# A minibinder on the strands of a cupin barrel

The binder covers a patch of beta strands and adjoining loops on a bacterial Cupin 2 conserved barrel domain protein. The strands offer many aromatic and aliphatic side chains, and the 76-residue minibinder lays two helices across them.

Target sequence: MIENGNLYNRAARFLDKEITETLISQGAVRIERIISTGQCSPNNFWYDQAENEWVCVLQGEGVIEWQNGSRNILKPGDWVFVPPHEKHRVHSTTSKPPCIWLAFFWQK

Starting binder sequence: SDLSPDERRRLRRALRGALRIFRRTRREIRQEIREARRRARESGGQEEFEAFKAEKLEWIAGLYLLEAVALSLLAQ

All structures and binding effects described here are computed, not measured. Each variant makes one edit to the template, meaning the best design so far.

## Variant 1

Problem: Does lysine in place of the binder's Phe22 strengthen or weaken the complex?

Solution: It greatly weakens the predicted complex. Phe22, in helix 1, rests against target Phe104 and Trp106. With lysine, no reliable pose emerges, so new contacts cannot be read. Burying a charge against these rings is probably costly.

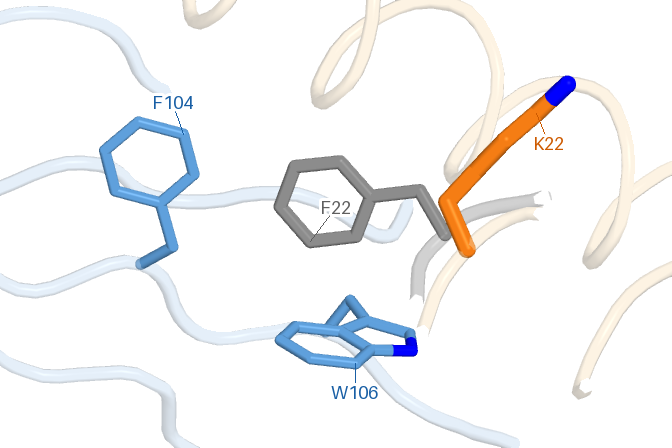
Lysine (orange) in place of Phe22 (gray), with target Phe104 and Trp106 (blue). Dashes in these pictures mark polar contacts in a single prediction; the discussion ignores those that don't recur across predictions.

## Variant 2

Problem: With alanine in place of Gly17, is the binder stronger or weaker than the template?

Solution: Stronger, by prediction. Gly17, in helix 1, only grazes target Trp79, whereas alanine settles against it. Binder Arg10 also gains contact with target Gly77, and binder Trp59 with target Ala28. The added methyl group plausibly fills a small gap and steadies the helix. Ala17 joins the template.

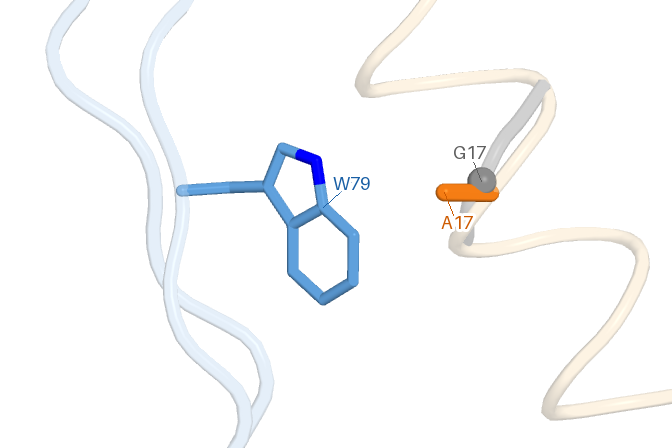
Alanine in place of Gly17, with target Trp79.

## Variant 3

Problem: Is binding increased, decreased or unchanged by isoleucine in place of the binder's Leu74?

Solution: Predicted binding is essentially unchanged. Neither side chain at this helix 2 position keeps a lasting hold on the target. Binder Leu15 and Ile21 gain contacts with target Trp54 and Phe81, respectively, without evident benefit. Leu74 stays.

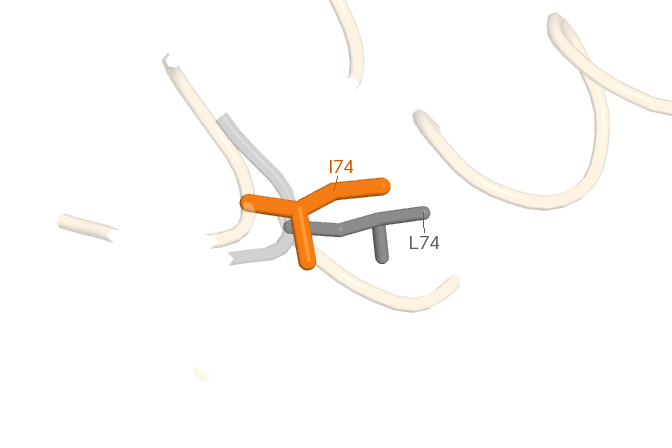
Isoleucine in place of Leu74, with no target residue near enough to draw.

## Variant 4

Problem: Does leucine in place of the binder's Ser1 strengthen or weaken the complex?

Solution: It is predicted to do neither. Serine brushes target Tyr8, and leucine makes fuller contact. Packing from the end of a loop, which is probably mobile, may be worth little. Ser1 stays.

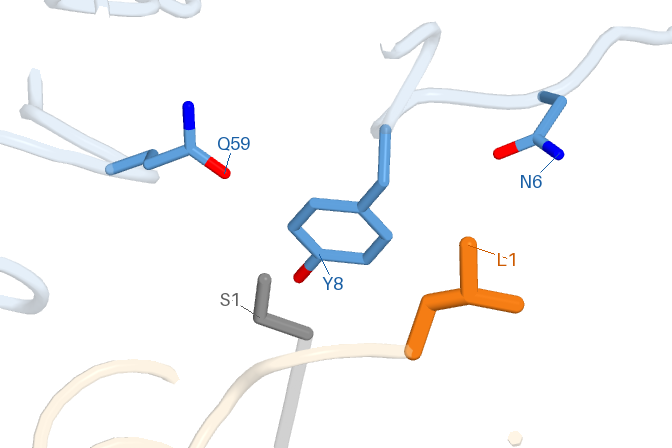
Leucine in place of Ser1, with target Asn6, Tyr8 and Gln59.

## Variant 5

Problem: Does phenylalanine in place of Leu65 make a stronger binder or a weaker one?

Solution: A weaker one, as modelled. Leu65, in helix 2, lies against target Gln26. Phenylalanine also reaches target Ile24, but binder Trp59 loses target Ala28. The rigid ring may shift how the helix sits. Leu65 stays.

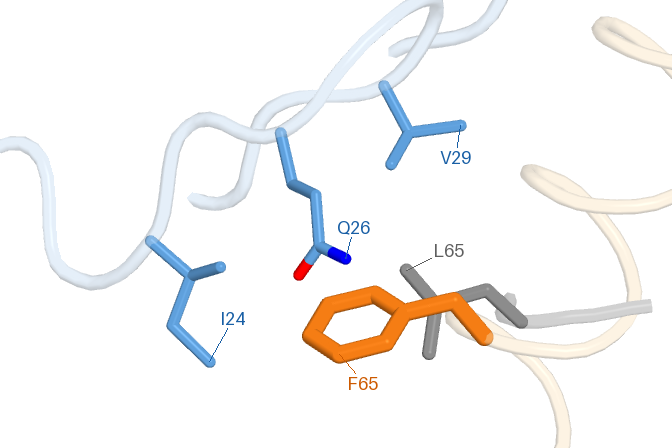
Phenylalanine in place of Leu65, with target Ile24, Gln26 and Val29.

## Variant 6

Problem: Does leucine in place of the binder's Ala14 leave binding increased, decreased or unchanged?

Solution: Computed binding is sharply decreased. Ala14, in helix 1, nestles against target Trp54 and Trp79. Leucine adds target Cys56 and Gly77, but binder Arg10 loses its hydrogen bond to the backbone of target Pro76. The extra contacts probably reflect crowding of a tight space. Ala14 stays.

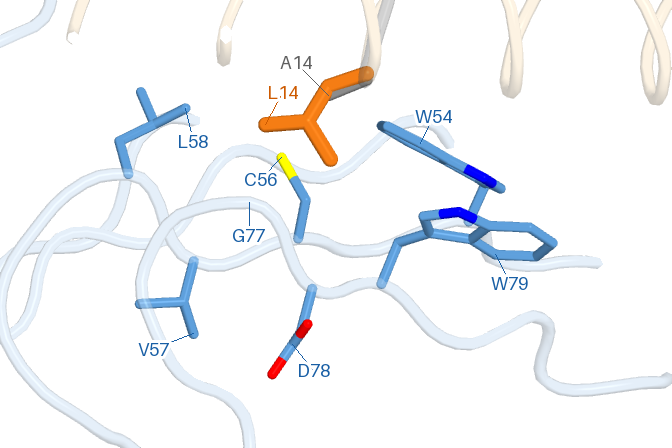
Leucine in place of Ala14, with the old binder overlaid on the new pose, near target Trp54, Cys56, Gly77 and Trp79.

## Variant 7

Problem: Is the complex strengthened or weakened by alanine in place of the binder's Arg10?

Solution: Greatly weakened, in the prediction. From helix 1, Arg10 touches target Gly77 and hydrogen-bonds to the backbone of target Pro76. Alanine keeps the Gly77 contact, but its side chain cannot donate a hydrogen bond, which likely explains the loss. Arg10 stays.

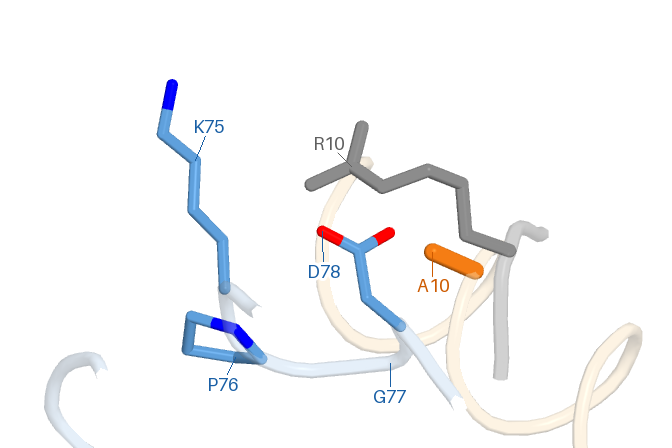
Alanine in place of Arg10, with target Lys75, Pro76, Gly77 and Asp78.

## Variant 8

Problem: Which better describes the binder with asparagine in place of Phe22, stronger or weaker?

Solution: It is expected to be much weaker. The short, polar amide loses the contacts with target Phe104 and Trp106 and finds no stable partner on the target. Binder Ala18 now touches Phe104, but this apparently cannot replace the lost hydrophobic cover. The edit is dropped.

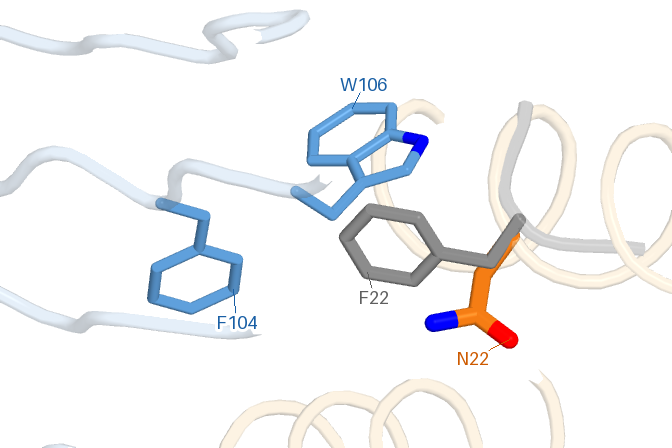
Asparagine in place of Phe22, with target Phe104 and Trp106.

## Variant 9

Problem: With leucine in place of the binder's Ala17, is binding increased, decreased or unchanged?

Solution: Modelled binding is decreased. Both side chains meet target Trp79, but with leucine, binder Ile21 loses that ring, even as binder Leu15 gains target Trp54. Glycine seems too small here, and leucine large enough to displace a neighbor. Ala17 stays.

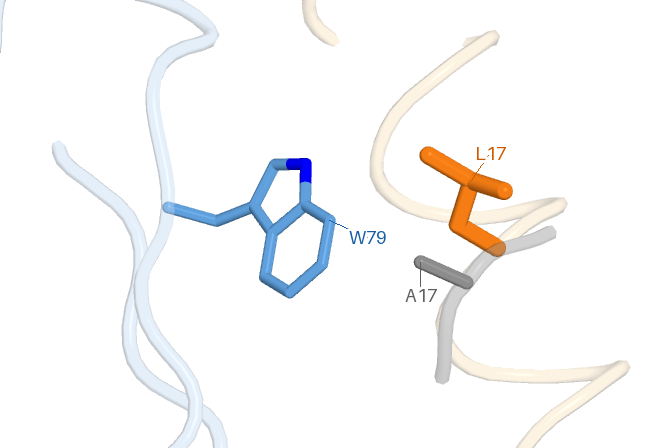
Leucine in place of Ala17, with target Trp79.

## Variant 10

Problem: Does methionine in place of the binder's Phe22 strengthen or weaken the complex?

Solution: It strengthens the computed complex. Methionine keeps the contacts with target Phe104 and Trp106. Target Trp54 gains a backbone hydrogen bond with binder Ala14 and a contact with binder Leu15, while binder Ile21 meets target Phe81. Hydrophobic like phenylalanine but more flexible, methionine may let helix 1 seat better. Met22 joins Ala17 in the template.

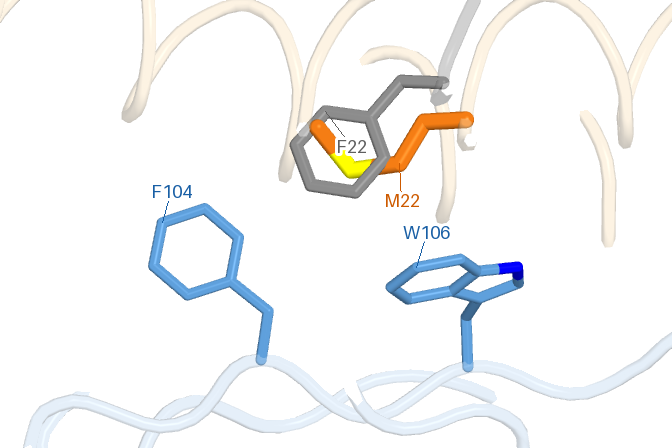
Methionine in place of Phe22, with target Phe104 and Trp106.

## Variant 11

Problem: Is the binder stronger or weaker with valine in place of Ala18?

Solution: Far weaker, by prediction. Ala18, in helix 1, sits against target Trp54. Valine also reaches target Trp106, but Trp54 loses its hydrogen bond with binder Ala14 and its contact with binder Leu15. The branched side chain probably props the helix away. Ala18 stays.

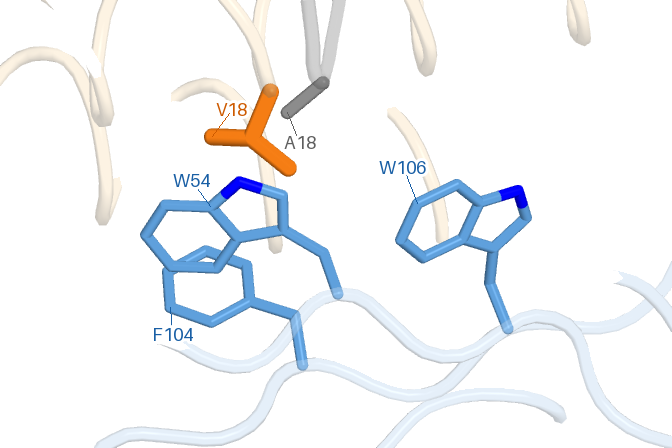
Valine in place of Ala18, with target Trp54, Phe104 and Trp106.

## Variant 12

Problem: Now that the template carries Met22, does leucine in place of Ala14 increase binding, decrease it or leave it unchanged?

Solution: Predicted binding again decreases steeply. Leucine touches target Trp54, Cys56, Gly77 and Trp79, but alanine's backbone hydrogen bond with Trp54 disappears. Binder Arg10 also loses its hydrogen bond to target Pro76 and its salt bridge with target Asp78. Both templates appear to lack room here. Ala14 stays.

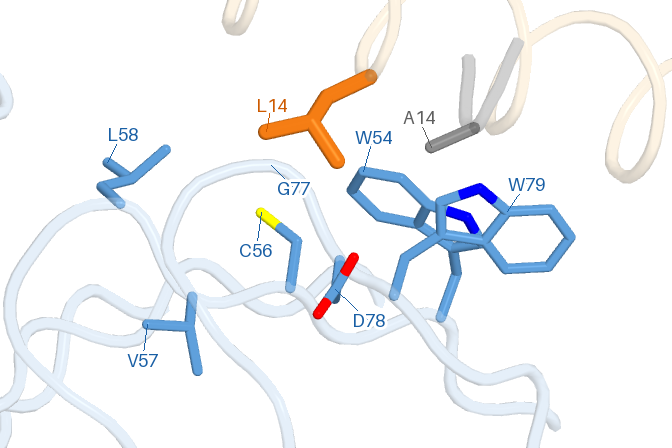
Leucine in place of Ala14, with target Trp54, Cys56, Gly77, Asp78 and Trp79.

## Variant 13

Problem: Does glutamine in place of the binder's Thr25 strengthen or weaken the complex?

Solution: It weakens the modelled complex. Both residues, in helix 1, touch target Trp106 and hydrogen-bond to it, but only threonine also leans on target Lys108. Binder Leu15 loses target Trp54 as well. Threonine's compact shape seems to matter beyond its hydrogen bond. Thr25 stays.

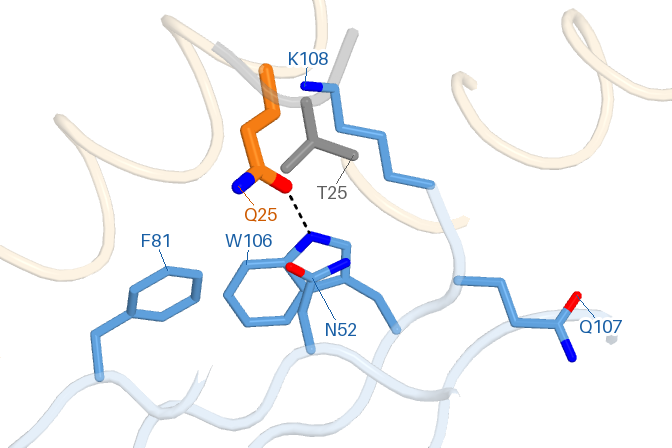
Glutamine in place of Thr25, with target Phe81, Trp106 and Lys108.

## Variant 14

Problem: Does aspartate in place of Glu28 give a stronger binder or a weaker one?

Solution: Neither; it is predicted to bind about equally. Glu28, in helix 1, hardly reaches target Lys108, whereas aspartate forms a salt bridge with it. Competition from water may cancel the benefit of pairing these charges. Glu28 stays.

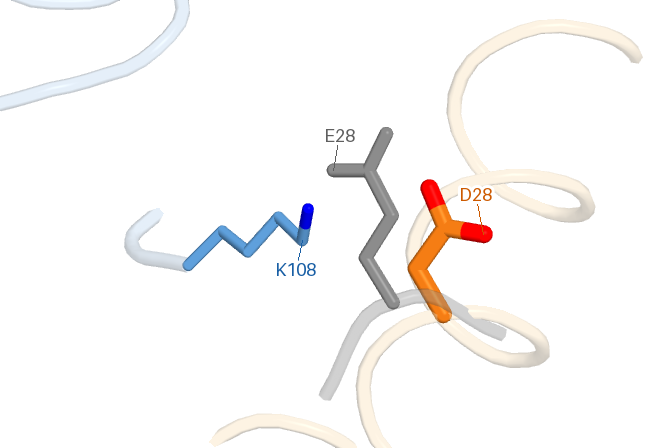
Aspartate in place of Glu28, with target Lys108.

## Variant 15

Problem: Is binding increased, decreased or unchanged by phenylalanine in place of the binder's Arg10?

Solution: Expected binding is greatly decreased. The ring still touches target Gly77 but forfeits the hydrogen bond to target Pro76 and the salt bridge with target Asp78. Together with the alanine variant, this suggests that arginine's polar tip matters more than bulk. Arg10 stays.

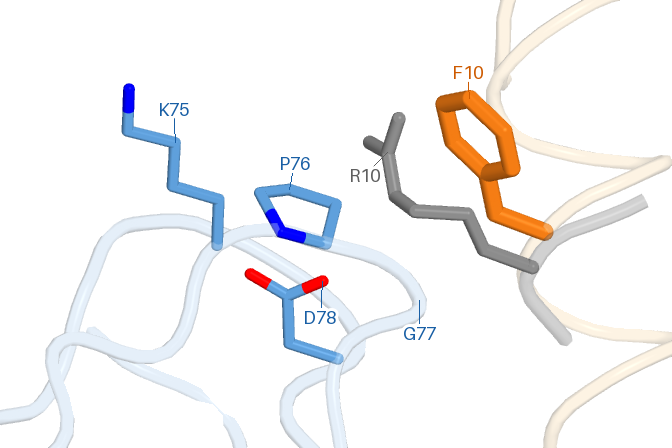
Phenylalanine in place of Arg10, with target Lys75, Pro76, Gly77 and Asp78.

## Variant 16

Problem: Does lysine in place of the binder's Met22 strengthen or weaken the complex?

Solution: It severely weakens the predicted complex. Methionine lies against target Phe104 and Trp106, while the lysine variant cannot be placed with any certainty. Both side chains are long and flexible, which points to charge as the cause. Met22 stays.

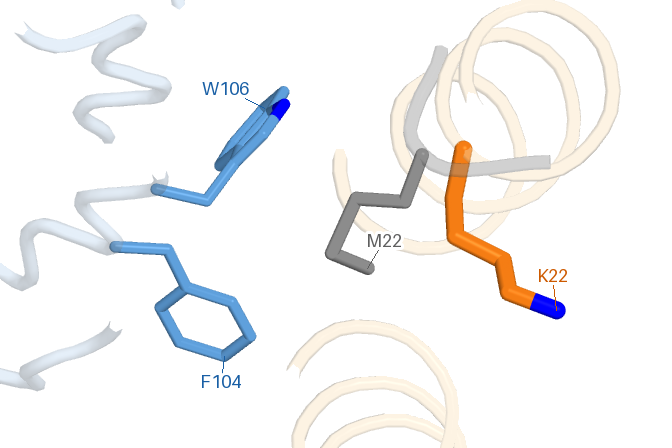
Lysine in place of Met22, overlaid on the template's pose, with target Phe104 and Trp106.

## What this target wants from a binder

The best design carries alanine in place of Gly17 and methionine in place of Phe22. It is predicted to bind far better than the start, with a confidently modelled interface.

Final binder sequence: SDLSPDERRRLRRALRAALRIMRRTRREIRQEIREARRRARESGGQEEFEAFKAEKLEWIAGLYLLEAVALSLLAQ

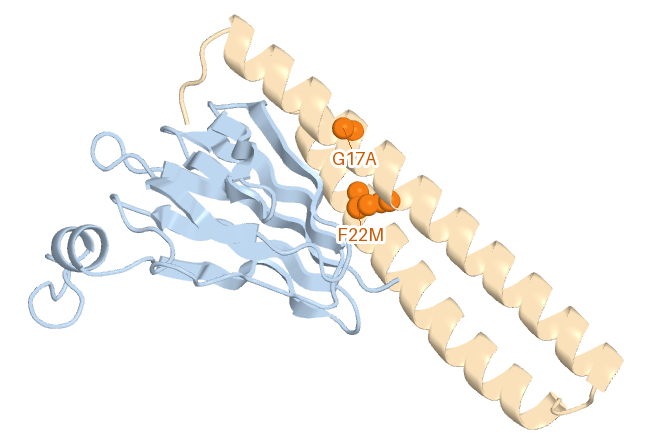
The final complex, with the target pale blue, the binder pale orange, and binder Ala17 and Met22 as orange spheres.

Along binder helix 1, the predictions favor arginine at 10 to engage target Pro76 and Asp78, and alanine at 14, 17 and 18 to fit closely against target Trp54 and Trp79. They favor a hydrophobic side chain at 22 over target Phe104 and Trp106, with methionine the best tried, and compact threonine at 25 beside target Trp106 and Lys108.

In helix 2, leucine is preferred to phenylalanine at 65. Binder Leu11, Ile21, Trp59, Leu63, Leu66 and Val69 supply much of the remaining modelled packing, though no variant tests them.

The predictions argue against larger side chains at the three alanines, lysine or asparagine at 22, and nonpolar replacements at 10. Edits at binder positions 1, 28 and 74 make little computed difference. An added contact appears to be a poor trade when it costs neighboring residues their hydrogen bonds or packing.